# Nanobody variants against the bacterial divalent-cation tolerance protein CutA

The nanobody covered a patch of CutA where a helix end and the loop after it lay beside strands bearing aromatic and acidic side chains. All structures and outcomes were computed, with each effect drawn from a comparison of predicted complexes rather than from measurement.

Target sequence: MLPAFQPTMACVTVPDLETGRRLAAVILQNRLAACVNIIPGLESHYWWEGKIDSAQELLLLIKTSATRLGELERCVKSNHPYQTPEFITFEIDSGSKEYLGWIAENVASTPLT

Starting nanobody: EVQLVESGGGLVKPGGSLRLSCAASGFTVSSYIMAWFRQAPGKEREFVSKIYKWGSTKYADSVKGRFTISRDNAKNSLYLQMNSLRAEDTAVYYCARIGIYFNEKFVIWGQGTLVTVSS

Backbone model:
Amino acid sequence: MLPAFQPTMACVTVPDLETGRRLAAVILQNRLAACVNIIPGLESHYWWEGKIDSAQELLLLIKTSATRLGELERCVKSNHPYQTPEFITFEIDSGSKEYLGWIAENVASTPLT
Amino acid sequence: EVQLVESGGGLVKPGGSLRLSCAASGFTVSSYIMAWFRQAPGKEREFVSKIYKWGSTKYADSVKGRFTISRDNAKNSLYLQMNSLRAEDTAVYYCARIGIYFNEKFVIWGQGTLVTVSS
């Protein structure tokens, strides 16, 4: 409980697989997440200029920690084609100790390079 | 006020080169997808090249290997180096700022600069 580690999932939508793969690579290379799942087949429906529009997208599930979220958001904004990309987060309330520990080890704030 | 001002167009012989410039004001070029489009007489405006915020570039097949897009963040400018020019490259060239919001595109266009490739 006293460790600063709070496992967190971030959700980001992307317009295509190329964007999803590029974001996953840069996020992992900077140790901003332990894992990025790319889920194809997302159909987004949204309000735009008073009308409902839609698009085909993909969903990124990003397993990380709360302490990395600021840097993760900046990384996503700089590497995403949208001016205002979807970036929302959920605390991970619980999970297996081994898996959560693995997340902590791979997103540690230790200067990576 | 957002503005894009193209320059560098002109008359050139086939096989020649030109460098187009686009001076941007009212925003930072590295914060948007920046692009070049062109429009030949009687034709629809077509994509030529773009540069993403993270620096990656893409080109239309018809110009790949001959044209190079670049930007200079310190001068807040976009460039298009055009080599091995052909008659079919004759067009008005437009600088564009592409903003994407919720998968919707908003494009700001420059006034255009004419490139004529002729013997």

Residues were numbered sequentially along each chain, without an antibody numbering scheme, and every mutation was in the nanobody.

## Tyrosine in place of Trp54, serine in place of Asn103

When tyrosine replaced Trp54 and serine replaced Asn103, the predicted complex was far weaker than the starting one. In CDR2, Trp54 had rested against target Arg22, Asn79, His80 and Pro81. In CDR3, Asn103 had touched target Ala55 and hydrogen-bonded to Tyr82. The variant could not be placed reliably, and neither mutation could be blamed alone.

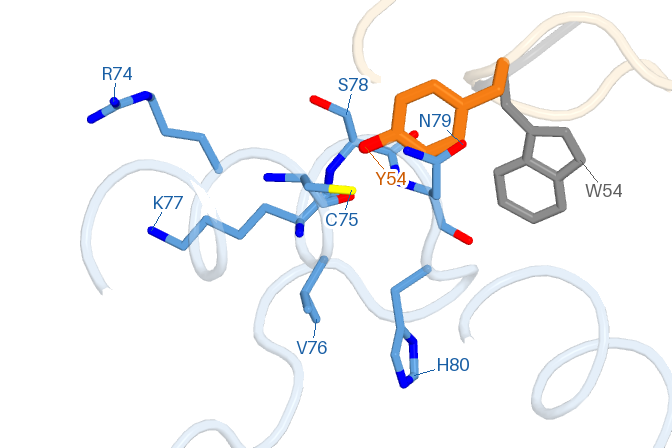
Tyrosine (orange) in place of Trp54 (gray), overlaid on the earlier pose, with target residues including Ser78, Asn79 and His80 in blue. Only one of the repeated predictions is pictured each time, with dashes for its possible hydrogen bonds; the text goes by what most predictions agree on, which may be fewer bonds.

## Arginine in place of Trp54

Incorporating arginine in place of Trp54 was predicted to reduce affinity sharply. The binding geometry was uncertain, but a flexible, positive side chain plausibly made a poor substitute for a broad ring beside target Arg22.

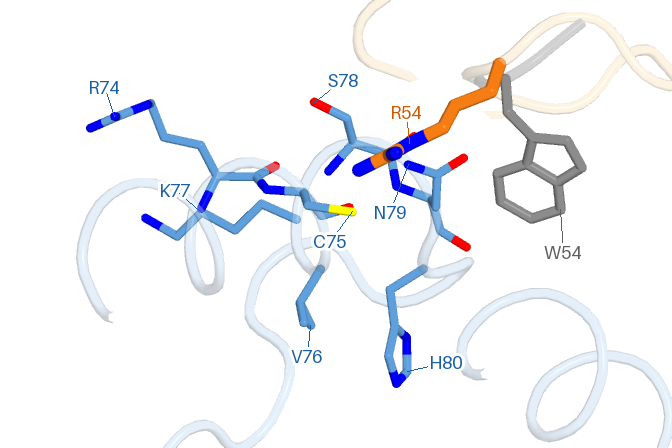
Arginine in place of Trp54, overlaid on the earlier pose near target Ser78, Asn79 and His80.

## Phenylalanine in place of Trp54

For phenylalanine in place of Trp54, predicted affinity was far down, and the starting design remained the best so far. No dependable structure explained the loss, though it suggested that aromatic character alone was insufficient here.

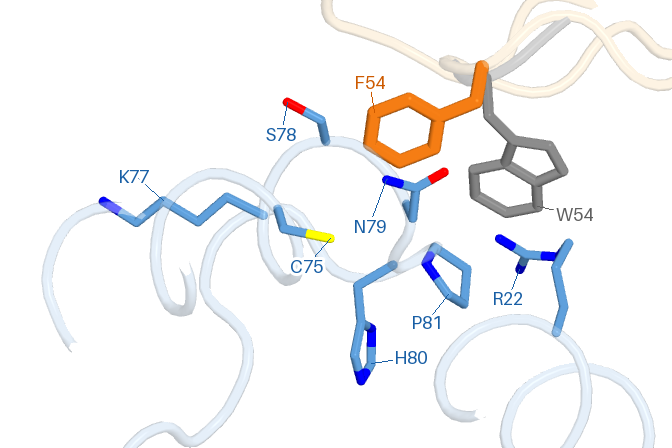
Phenylalanine in place of Trp54, overlaid on the earlier pose near target Arg22, Asn79 and Pro81.

## Arginine in place of Glu104

With arginine in place of Glu104 in CDR3, predicted affinity increased. Glutamate had hydrogen-bonded to target Tyr46 but sat near the similarly negative Asp53. Arginine formed a salt bridge with that aspartate and stayed against target Trp48. Turning repulsion into attraction probably outweighed the loss of the Tyr46 bond, of nanobody Ile33's contact with target Pro81, and of nanobody Asn103's bond to target Tyr82. This became the best design so far.

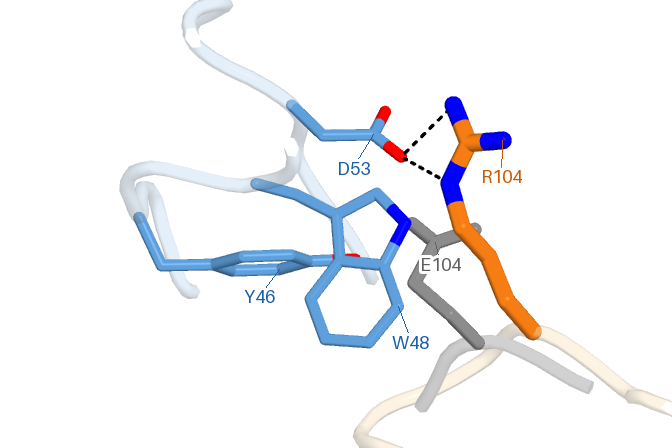
Arginine in place of Glu104, with target Tyr46, Trp48 and Asp53.

## Valine in place of Lys53, tyrosine in place of Ile100

Valine in place of Lys53, together with tyrosine in place of Ile100, compromised the predicted affinity of the Arg104 design. Lys53 in CDR2 had hydrogen-bonded to the target backbone at Lys77, His80 and Tyr82, which valine's side chain cannot do. Ile100 in CDR3 had lain against target Pro81 and Tyr82 and paired backbones with Gln83. The new contacts were uncertain, and each mutation's share of the loss was unknown.

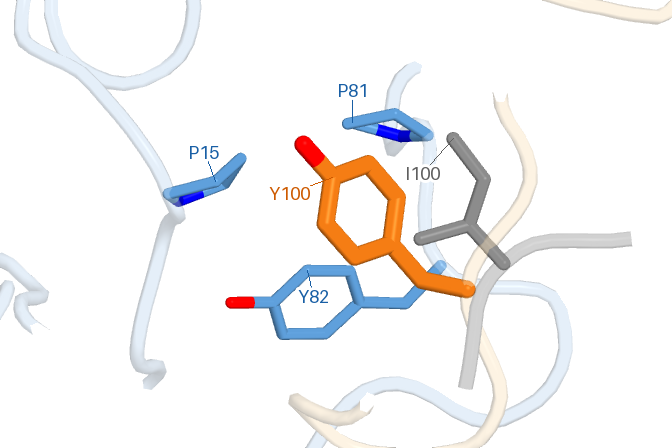
Tyrosine in place of Ile100, with target Pro15, Pro81 and Tyr82.

## Arginine in place of Phe102

The design with arginine in place of Phe102 was predicted to bind more tightly than the best so far. This CDR3 phenylalanine had leaned on target Tyr46 and Trp48. Arginine left Trp48, lay along target Tyr46, Ala55, Glu57 and Tyr82, and formed a salt bridge with Glu57. Nanobody Asn103 also gained a hydrogen bond to the backbone of target Ser54. A long side chain with a positive tip appeared to suit this aromatic, acidic surface, and Arg102 was carried forward with Arg104.

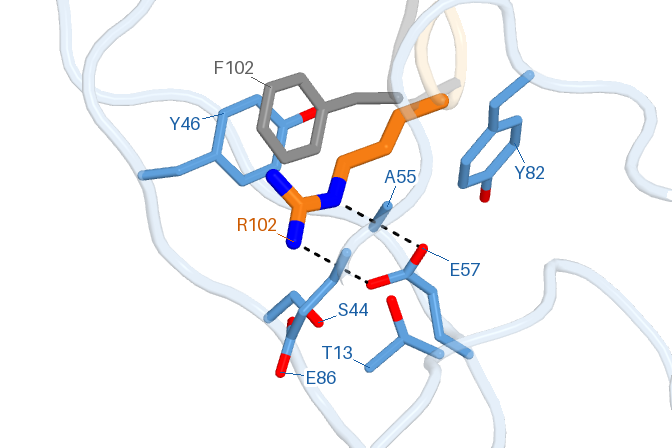
Arginine in place of Phe102, with target Tyr46, Ala55, Glu57, Tyr82 and Glu86.

## Alanine in place of Asn103, lysine in place of Phe106

When alanine replaced Asn103 and lysine replaced Phe106 in CDR3, the modelled complex was tighter. Asparagine's hydrogen bonds to target Tyr46 and Ser54 gave way to a bond from alanine's backbone to Tyr46. Lysine preserved phenylalanine's contact with target Trp48 and added a salt bridge to Glu49. That charge pair may have helped, but the mutations were not tested separately. Both joined the best design so far.

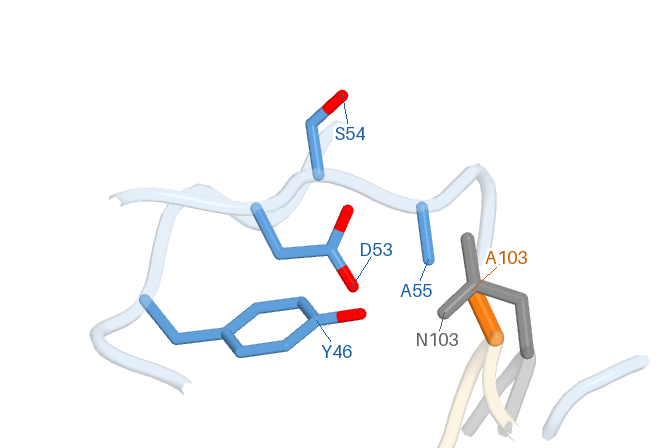
Alanine in place of Asn103, with target Tyr46, Asp53, Ser54 and Ala55.

## Serine in place of Lys53

Incorporating serine in place of Lys53 reduced computed affinity. Lysine's hydrogen bonds to the target backbone at Lys77, His80 and Tyr82 were exchanged for a bond at Ser78, and nanobody Arg102 lost its packing against target Glu57. Serine was probably too short to tie the helix end and loop together as lysine had.

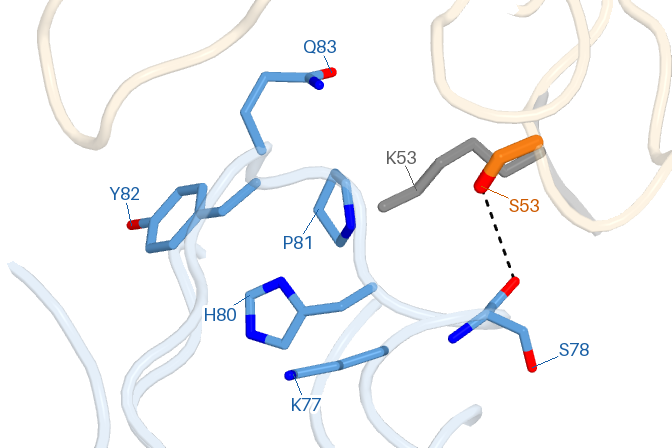
Serine in place of Lys53, with target Lys77, Ser78, His80 and Tyr82.

## Asparagine in place of Trp54

For asparagine in place of Trp54, predicted affinity was down. Asparagine hydrogen-bonded to target Asn79 and made a backbone bond with Ser78, but these apparently did not repay the loss of the ring's broad contact with target Arg22, Asn79, His80 and Pro81.

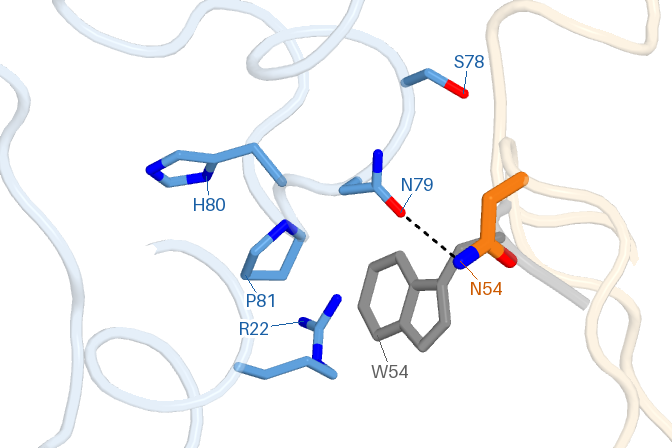
Asparagine in place of Trp54, with target Arg22, Ser78, Asn79, His80 and Pro81.

## Serine in place of Arg104

As a result of putting serine in place of Arg104, expected affinity decreased. Serine still touched target Trp48 and hydrogen-bonded to Tyr46 and Asp53, but the salt bridge was gone. Nanobody Arg102 also lost its hold on target Glu57 and Tyr82. Gains elsewhere, including a salt bridge from nanobody Lys58 to target Glu18, did not compensate. This suggested that positive charge at position 104 mattered beyond simply removing glutamate's repulsion.

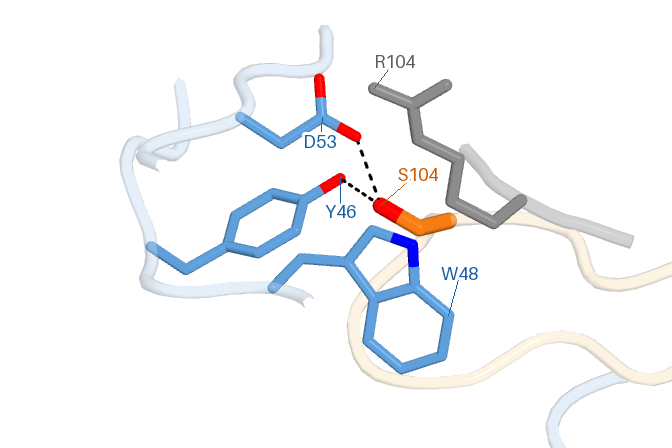
Serine in place of Arg104, with target Tyr46, Trp48 and Asp53.

## Threonine in place of Ser31

Threonine in place of Ser31 left predicted affinity about the same. Either residue at this CDR1 position hydrogen-bonded to target Gln83 through its backbone, so the added methyl group probably had little to do. Serine was retained.

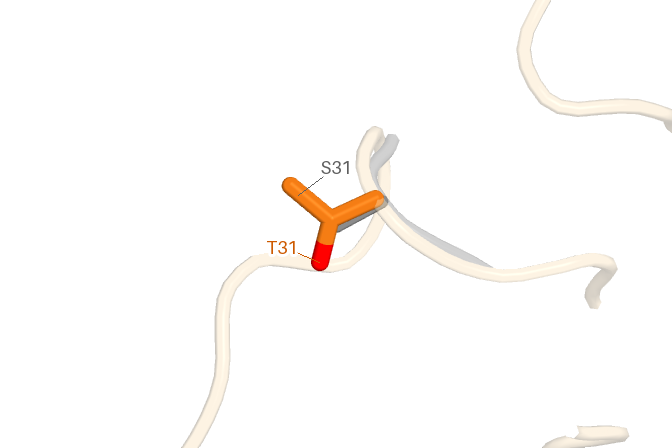
Threonine in place of Ser31, with no target residue close enough to be drawn.

## Arginine in place of Ser31

The design with arginine in place of Ser31 was predicted to bind about as well as the best so far, and was not adopted. The backbone bond to target Gln83 persisted and no salt bridge formed. Extra positive charge seemed to offer little without an acidic partner.

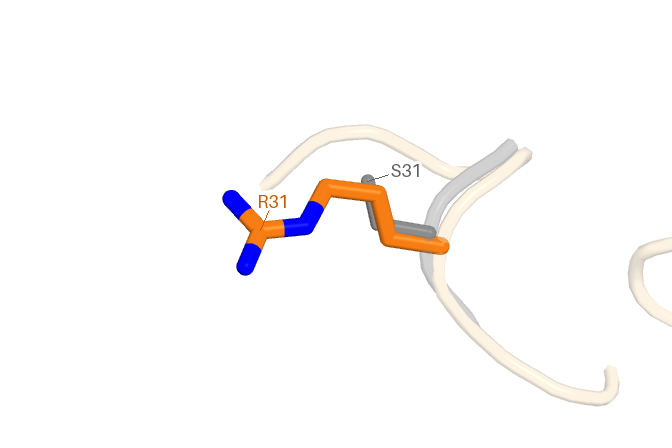
Arginine in place of Ser31, with no target residue near enough to appear.

## Threonine in place of Trp54

When threonine was introduced in place of Trp54, the predicted complex was far weaker. Threonine touched only target Asn79, giving up Arg22, His80 and Pro81. It was probably too small to cover the surface that tryptophan had spanned.

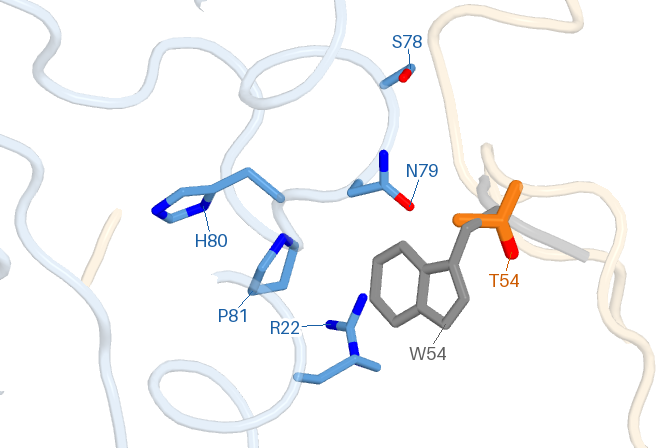
Threonine in place of Trp54, with target Arg22, Asn79, His80 and Pro81.

## Serine in place of Arg102

Incorporating serine in place of Arg102 greatly reduced predicted affinity. In the best design so far, arginine formed salt bridges with target Glu57 and Glu86. Serine stayed against target Tyr46 and Tyr82 and hydrogen-bonded to Tyr46 and Glu57, so the missing charge pairs were the likeliest cause.

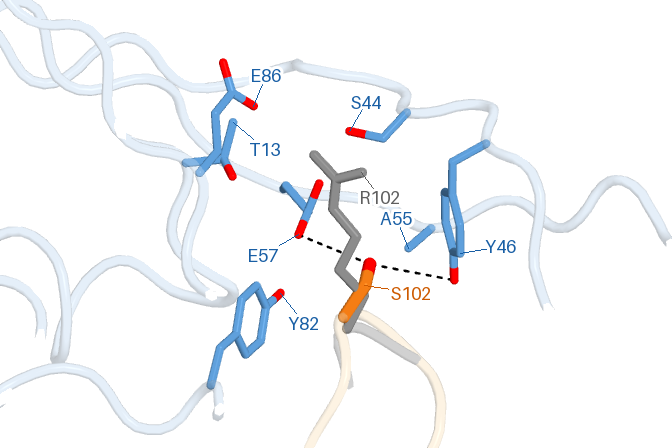
Serine in place of Arg102, with target Tyr46, Glu57, Tyr82 and Glu86.

## Tyrosine in place of Trp54

For tyrosine in place of Trp54, this time alone, computed affinity was down. Tyrosine kept contact with target Arg22 and Asn79 and added a hydrogen bond to Arg22, but no longer touched His80 or Pro81. Its single ring apparently could not match the coverage of tryptophan's fused rings.

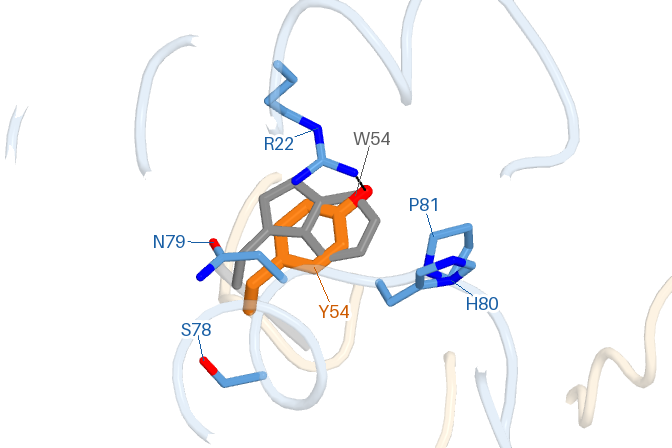
Tyrosine in place of Trp54, with target Arg22, Asn79, His80 and Pro81.

## Leucine in place of Tyr101, tyrosine in place of Arg102

With leucine in place of Tyr101 and tyrosine in place of Arg102, predicted affinity fell steeply. Tyr101 in CDR3 had rested against target Trp48 and Gln83, and a neutral residue at position 102 could not replace the salt bridges to target Glu57 and Glu86. No trustworthy arrangement of the complex emerged, and the effects of the two mutations could not be separated.

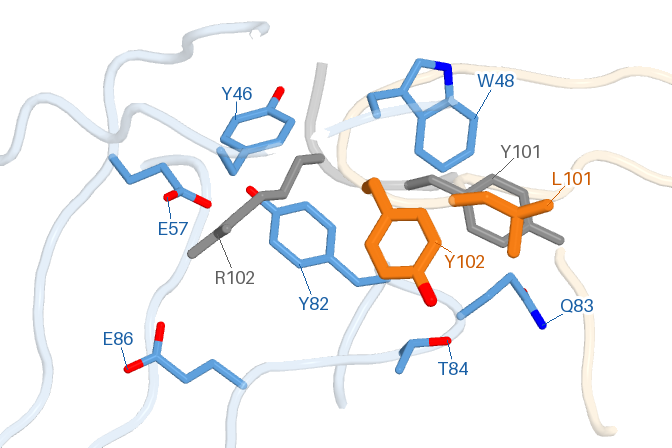
Tyrosine in place of Arg102 and leucine in place of Tyr101, overlaid on the earlier pose near target Tyr46, Trp48, Glu57, Gln83 and Glu86.

## Arg102, Ala103, Arg104 and Lys106 together

The best design overall carried arginine in place of both Phe102 and Glu104, alanine in place of Asn103, and lysine in place of Phe106. It was predicted to bind far better than the start, with moderate confidence in the modelled interface.

Final nanobody: EVQLVESGGGLVKPGGSLRLSCAASGFTVSSYIMAWFRQAPGKEREFVSKIYKWGSTKYADSVKGRFTISRDNAKNSLYLQMNSLRAEDTAVYYCARIGIYRARKKVIWGQGTLVTVSS

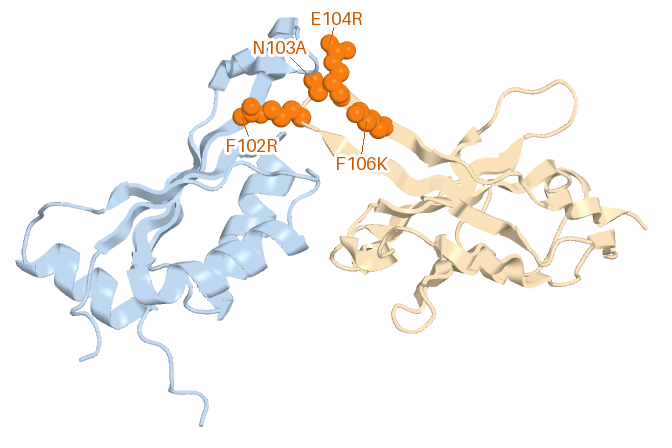
The final complex, with CutA in pale blue, the nanobody in pale orange and the side chains that differ from the start as orange spheres.

## What CutA wanted from a binder

The predictions favored long, positive CDR3 side chains that lay against the target's aromatic rings and reached its acids: Arg102 to target Glu57 and Glu86, Arg104 to target Asp53 and, tested only alongside Ala103, Lys106 to target Glu49. In CDR2 they favored tryptophan at position 54 over every alternative tried, and lysine at position 53 to bond with the target backbone. Nanobody Tyr32, Ile100 and Tyr101 supplied further contact around target Trp48, Tyr82 and Gln83, although none was varied alone, while nanobody position 31 tolerated both substitutions.

The predictions disfavored an acid facing target Asp53, smaller side chains at nanobody position 54, and serine in place of Lys53, Arg102 or Arg104. At these positions, new hydrogen bonds did not make up for lost reach, coverage or charge pairing.